# Side-chain replacements in a minibinder against an Actinomycetota methylase

The target was a methylase involved in ubiquinone/menaquinone biosynthesis, from Actinomycetota.

Target sequence: MDHMAGRTVDVDRLSHMPRGGPDASCLDRLLQTNRQEYLDRDSDAPADVARKRSVIRALDWTGQVFGNHEKFAKIALDEVADVADPRILELGAGHGGLSRKLLEWHPTARLTITDVEPASVAAIAASELGSHPRATVREMDATAMDAADGEFDLAVFALSFHHLPPPAAARVFAEGTRVATKLLIIDLPRPPAPLHLLRLAAMLPWAPVVPFVHDGVISSLRCYSASALRALAAHADPSIDVELRGGLFGPQVVVAGRHR

Starting binder sequence: GDGDGELSIESLFDLAEDAAEDLRAEYPDVFDAFHDSDAVFEPTEEDVAHLTPEERRLFFSLRREFLFNFFPEGAPLF

None of these binders was made or assayed; all structures and binding outcomes are computed predictions.

## Round 1: F13Y and D36Y

The binder with F13Y and D36Y was predicted to roughly match the starting design, which remained the template, the best design so far. In binder helix 1, F13 had rested against target R35, L204 and V217. Tyrosine kept R35 and L204 and exchanged V217 for A207 and H214, suggesting room for either ring. Binder loop residue D36 had only grazed target S54, while Y36 reached target A47 and A50.

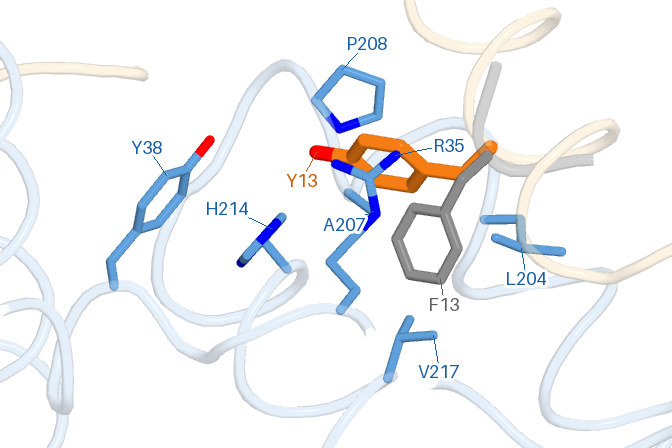
F13Y near target R35, L204, A207, H214 and V217, with the old side chain gray, the new one orange and target residues blue. These views use one predicted model apiece and draw its polar contacts as dashes; only those that persist from model to model count as bonds in the text.

## Round 2: F13L and N69S

The replacements F13L and N69S were made, and the predicted outcome was a decline in binding. Leucine still touched target R35 and L204 but lost V217. In binder helix 4, serine gave up the contact between N69 and target A202. Both side chains became smaller, and either loss of reach could have been responsible.

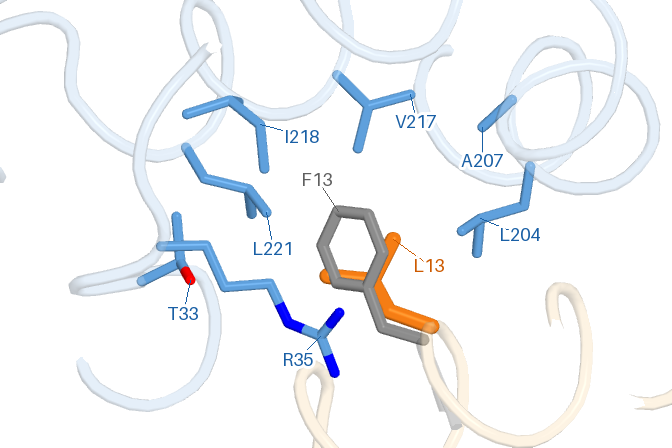
F13L among target R35, L204 and V217.

## Round 3: A20L and L62A

A20L with L62A weakened predicted binding. The larger leucine at binder position 20 found no partner beyond target P208, while alanine at 62 largely withdrew from target W206. Salt bridges from binder D14 and E17 to target R35 also disappeared. Uncovering the tryptophan and disturbing helix 1 were both plausible costs.

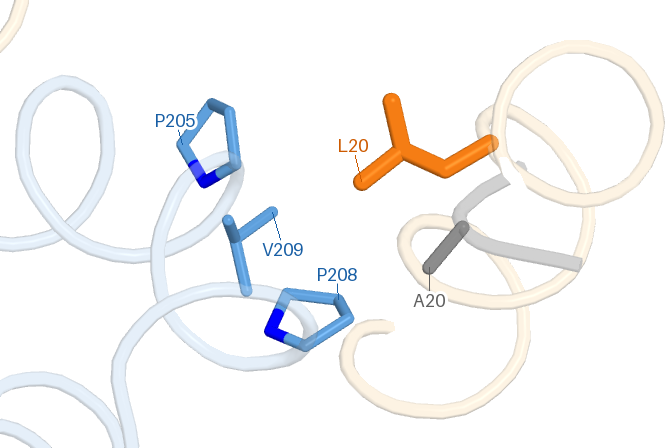
A20L beside target P205, P208 and V209.

## Round 4: L77Q and F78I

Given L77Q and F78I, the variant was expected to bind about as well as the template, which was retained. Binder L77 had touched target M203, and F78 target G216; neither new residue held a lasting contact. In this template, the binder's tail apparently contributed little.

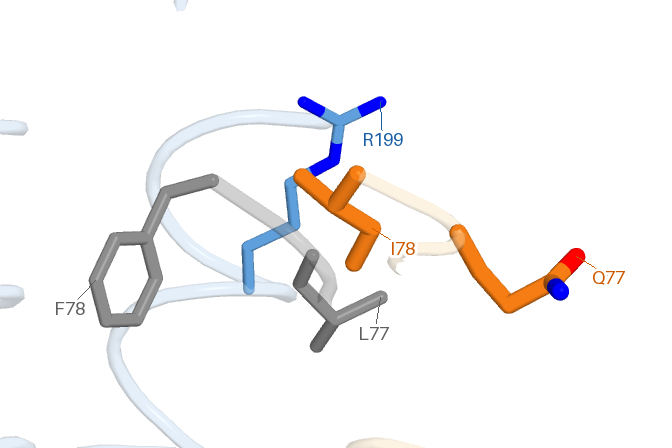
L77Q and F78I near target R199, with the old binder superimposed on the new pose.

## Round 5: H35S and S37N

With H35S and S37N, the binder was predicted to bind far worse. Binder H35 had hydrogen-bonded to target S54 and V209 and leaned on P211, whereas serine only brushed them. Binder N37 kept hydrogen bonds to target S54 and added contact with F212. The weaker hold at 35 or the extra bulk at 37 might have mattered; this pair alone could not separate them.

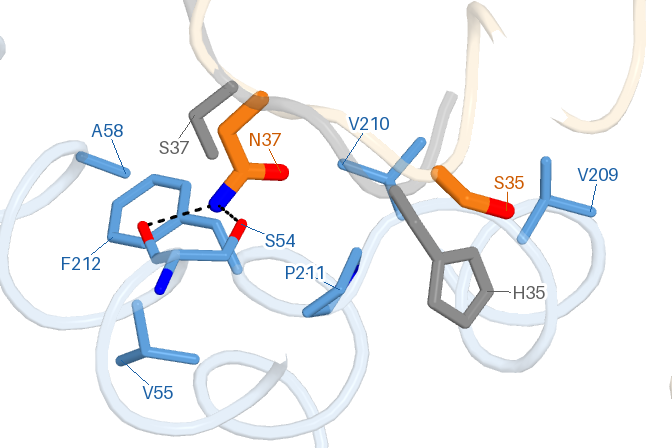
H35S and S37N near target S54, A58, V209, P211 and F212.

## Round 6: F13E and N69R

The binder with F13E and N69R was computed to underperform the template by a wide margin. E13 formed a salt bridge with target R35 but abandoned L204 and V217, and binder E10 lost its own bridge to that arginine. R69 touched target A202 just as asparagine had. The likely lesson was that a charge pair could not substitute for a ring covering nonpolar surface.

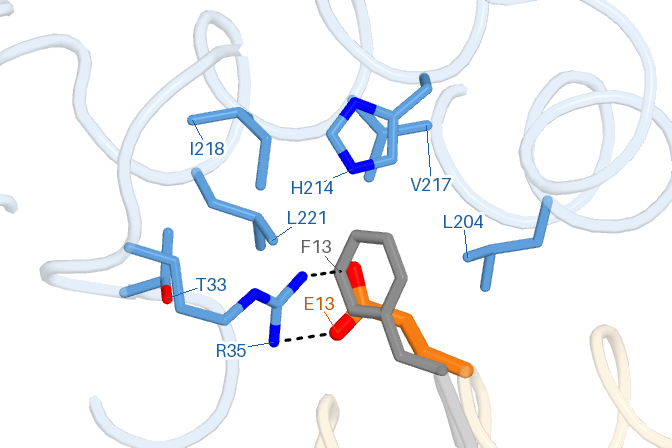
F13E with target R35, L204 and V217.

## Round 7: F70Y and P72H

F70Y and P72H were introduced, and the predicted outcome was an improvement, making this variant the template. Binder F70 had contacted target M203 and V213; tyrosine kept M203 and instead met the target's aromatic F66 and F212. Neither proline nor histidine at 72 engaged the target consistently. Ring packing offered a reasonable explanation, although removing a proline could also have eased helix 4.

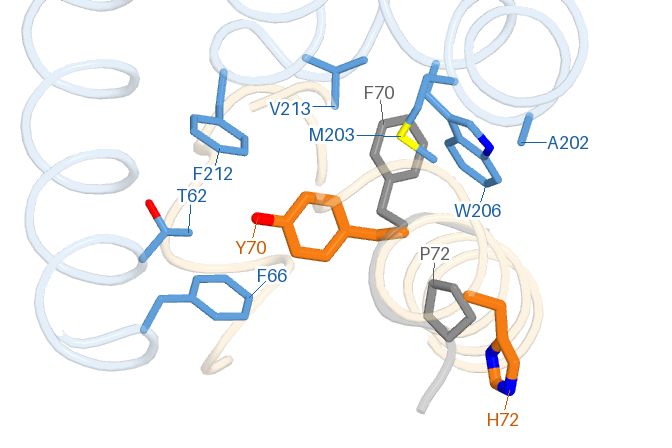
F70Y and P72H with target F66, M203, F212 and V213.

## Round 8: A20G and H35S

A20G with H35S left predicted binding essentially unchanged, and the template stayed. Glycine loosened the contact with target P208, and serine lacked histidine's hydrogen bonds to target R51 and V209. A new salt bridge between binder E73 and target R199 may have compensated. Since H35 seemed dispensable here, suspicion for round 5 shifted toward S37N.

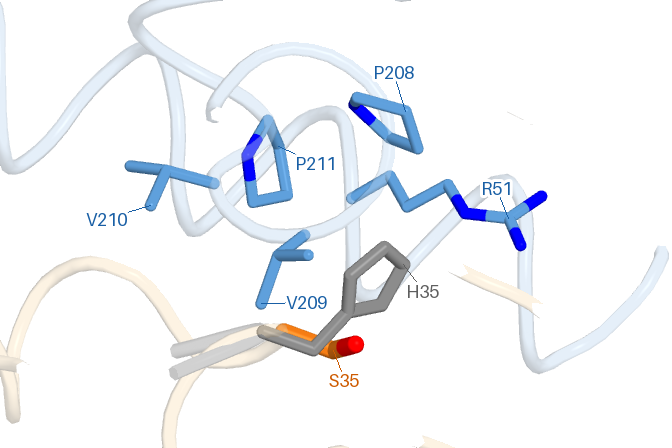
H35S near target R51, V209 and P211.

## Round 9: F41S and L62Q

Given F41S and L62Q, the variant was expected to fall far short of the template. In binder helix 3, F41 had nestled among target A58, W61, T62 and F212, while binder L62 had lain against target W206. The variant could not be placed reliably on the target, so its contacts were unknown. Making both residues polar probably removed important hydrophobic support.

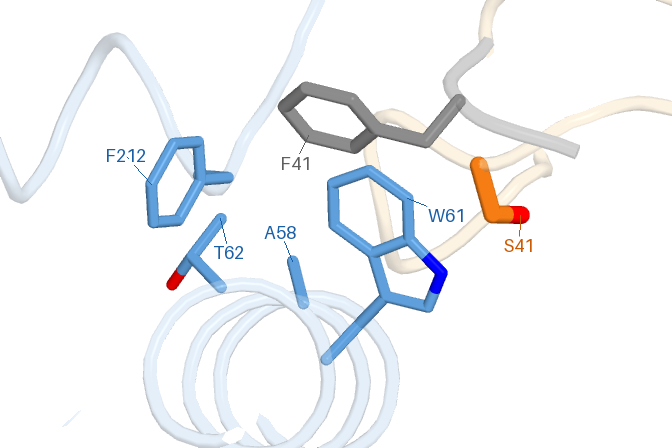
F41S with target A58, W61, T62 and F212, the variant overlaid on the earlier design's pose.

## Round 10: D38W and F78V

With D38W and F78V, the binder was predicted to bind worse. Tryptophan lay against target R57 and W61 but could not keep aspartate's salt bridge to R57. In this template, binder F78 had spanned target M203, F212, V213, G216 and V217; valine reached only F212. The tail thus had more to lose than in round 4, though the missing charge was an equally possible cause.

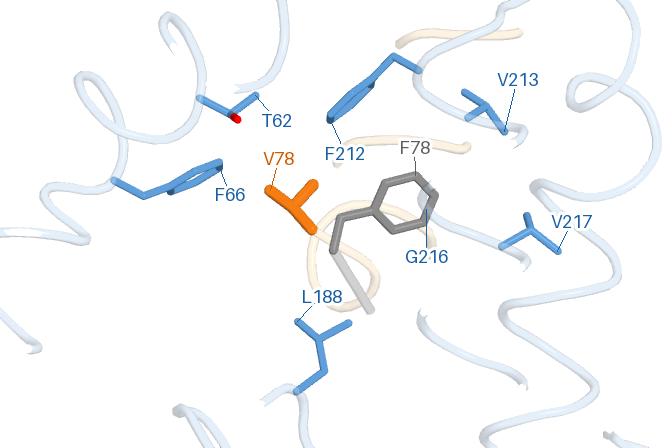
F78V near target F212, V213, G216 and V217.

## Round 11: I9Y and S37Q

The binder with I9Y and S37Q was predicted to underperform the template badly. Tyrosine lost isoleucine's contact with target L31 but added T33, L204 and V217. Glutamine preserved hydrogen bonding to target S54 and F212 and spread onto A58, V210 and P211. These broader contacts did not explain the result. Together with round 5, it hinted that position 37 suited a small residue.

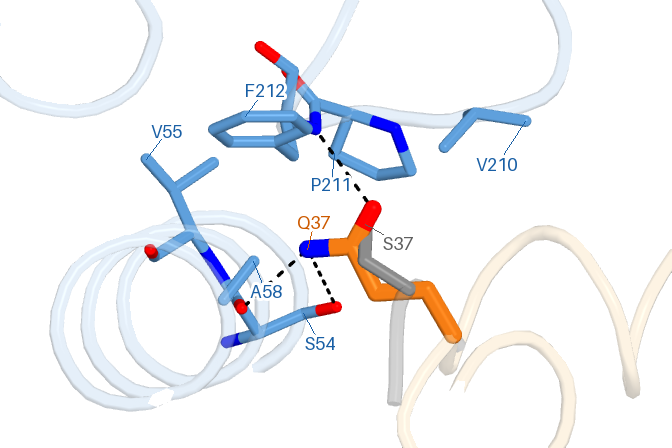
S37Q among target S54, A58, V210, P211 and F212.

## Round 12: H35S and E65I

H35S was paired with E65I, and the computed outcome was an improvement; both entered the template. S35 gave up histidine's hydrogen bonds but bonded through its backbone to target S54 and stayed against P211. Binder position 65 touched target W206 before and after. Isoleucine plausibly suited that broad ring better than charged glutamate did, although E65I was never tried alone.

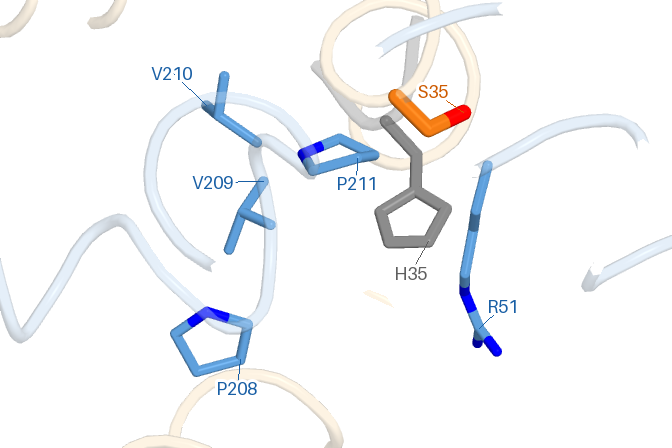
H35S beside target R51, V209, V210 and P211.

## Round 13: S35V and E42M

S35V with E42M weakened modelled binding. Valine retained the backbone hydrogen bond to target S54 but lost P211. Methionine still lay against target W61, without the hydrogen bond that binder E42 had made. Tryptophan offers an NH donor as well as a nonpolar face, so a good acceptor may have been useful here.

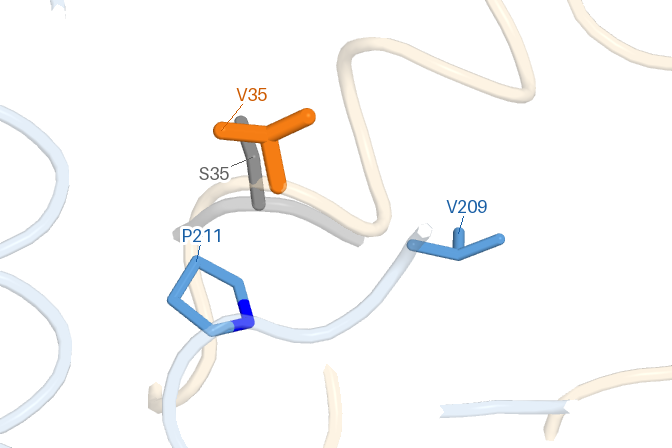
S35V next to target V209 and P211.

## Round 14: F66W and F71L

Given F66W and F71L in the binder, the variant was expected to fall well below the template in binding. Binder F66 had fitted among target M203, W206, V210 and V213; the larger tryptophan kept only W206 and V213. Leucine at 71 largely lost phenylalanine's contacts with target W61 and F66. The large decline suggested that shape mattered here beyond hydrophobicity alone.

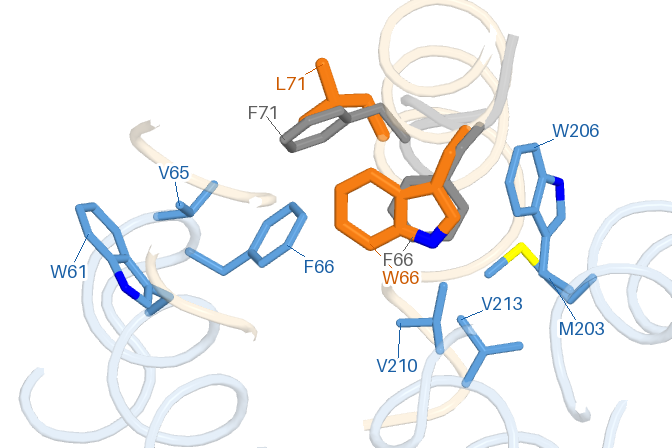
Binder F66W and F71L with target W61, F66, W206, V210 and V213.

## Round 15: F34L and V40L

With F34L and V40L, the binder was predicted to bind better, and it became the template. In binder helix 2, F34 had touched target W206, V209 and V210, whereas leucine kept only V209. Binder V40 had lacked a stable partner, but the longer L40 reached target V210. The replacements may have cooperated, one vacating space that the other filled.

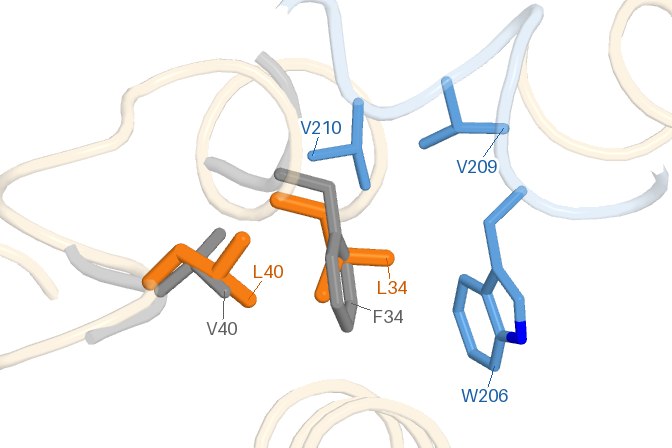
F34L and V40L beside target W206, V209 and V210.

## Round 16: E10Y and F13E

The binder with E10Y and F13E was predicted to underperform the template severely. Y10 gained hydrogen bonds to the target backbone at N34 and R35 but forfeited glutamate's salt bridge. E13 paired with target R35 and left V217, while binder E17 lost its bridge. As in round 6, glutamate at 13 seemed to rearrange charge pairs at the expense of nonpolar contact.

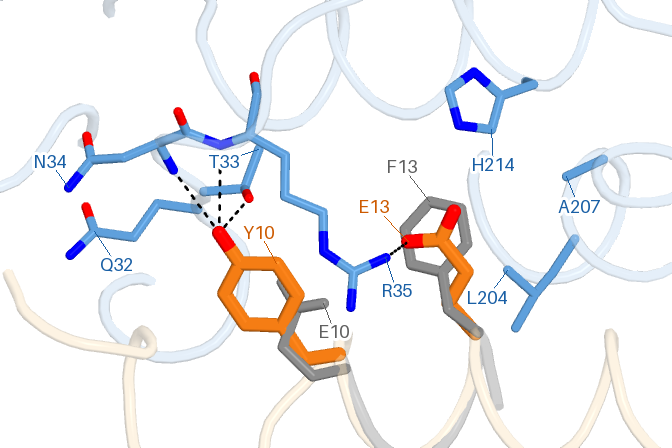
E10Y and F13E near target T33, N34, R35 and L204.

## Round 17: F13R and F66A

F13R and F66A were made in the binder, and the predicted outcome was a steep decline. F13 had covered target R35 and V217, and binder F66 target W206, V210 and V213. No dependable model of the complex emerged. Repulsion from target R35 and the loss of both rings were possible causes.

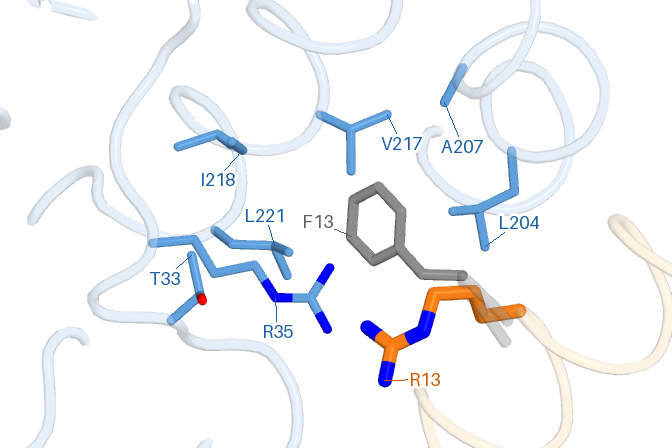
F13R with target R35, L204 and V217.

## The resulting design

The best design overall came from round 15. It carried F34L, H35S, V40L, E65I, F70Y and P72H, and was predicted to bind far better than the start, with a confidently modelled interface.

Final binder sequence: GDGDGELSIESLFDLAEDAAEDLRAEYPDVFDALSDSDALFEPTEEDVAHLTPEERRLFFSLRRIFLFNYFHEGAPLF

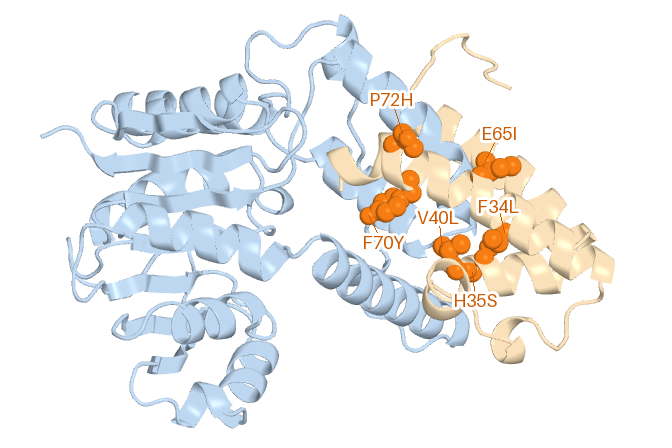
The final complex, with the target pale blue, the binder pale orange and side chains differing from the start as orange spheres.

## What the predictions favored

Because replacements came in pairs, preferences at single positions remained inferences. The predictions favored aromatic binder residues on the target's hydrophobic surface: phenylalanine or tyrosine at 13 near target R35 and L204, F41 and F71 against target W61, binder F66 against target W206 and V213, and Y70 against target M203 and F212. F78 added broad contact in later templates. Aliphatic side chains completed the fit, with binder L34 and L40 on target V209 and V210, and L62 and I65 on target W206.

Around this core, the favored designs kept binder E10, D14 and E17 facing target R35, D38 facing target R53 and R57, and E73 facing target R199. Binder E42 hydrogen-bonded to target W61, and small serines at 35 and 37 sat by target S54.

The predictions disfavored variants that put a charge at binder position 13, enlarged 37, made 41 and 62 polar, or resized the phenylalanines at 66 and 71. Additional contacts alone did not ensure better predicted binding; the size and chemistry of each side chain appeared to matter more.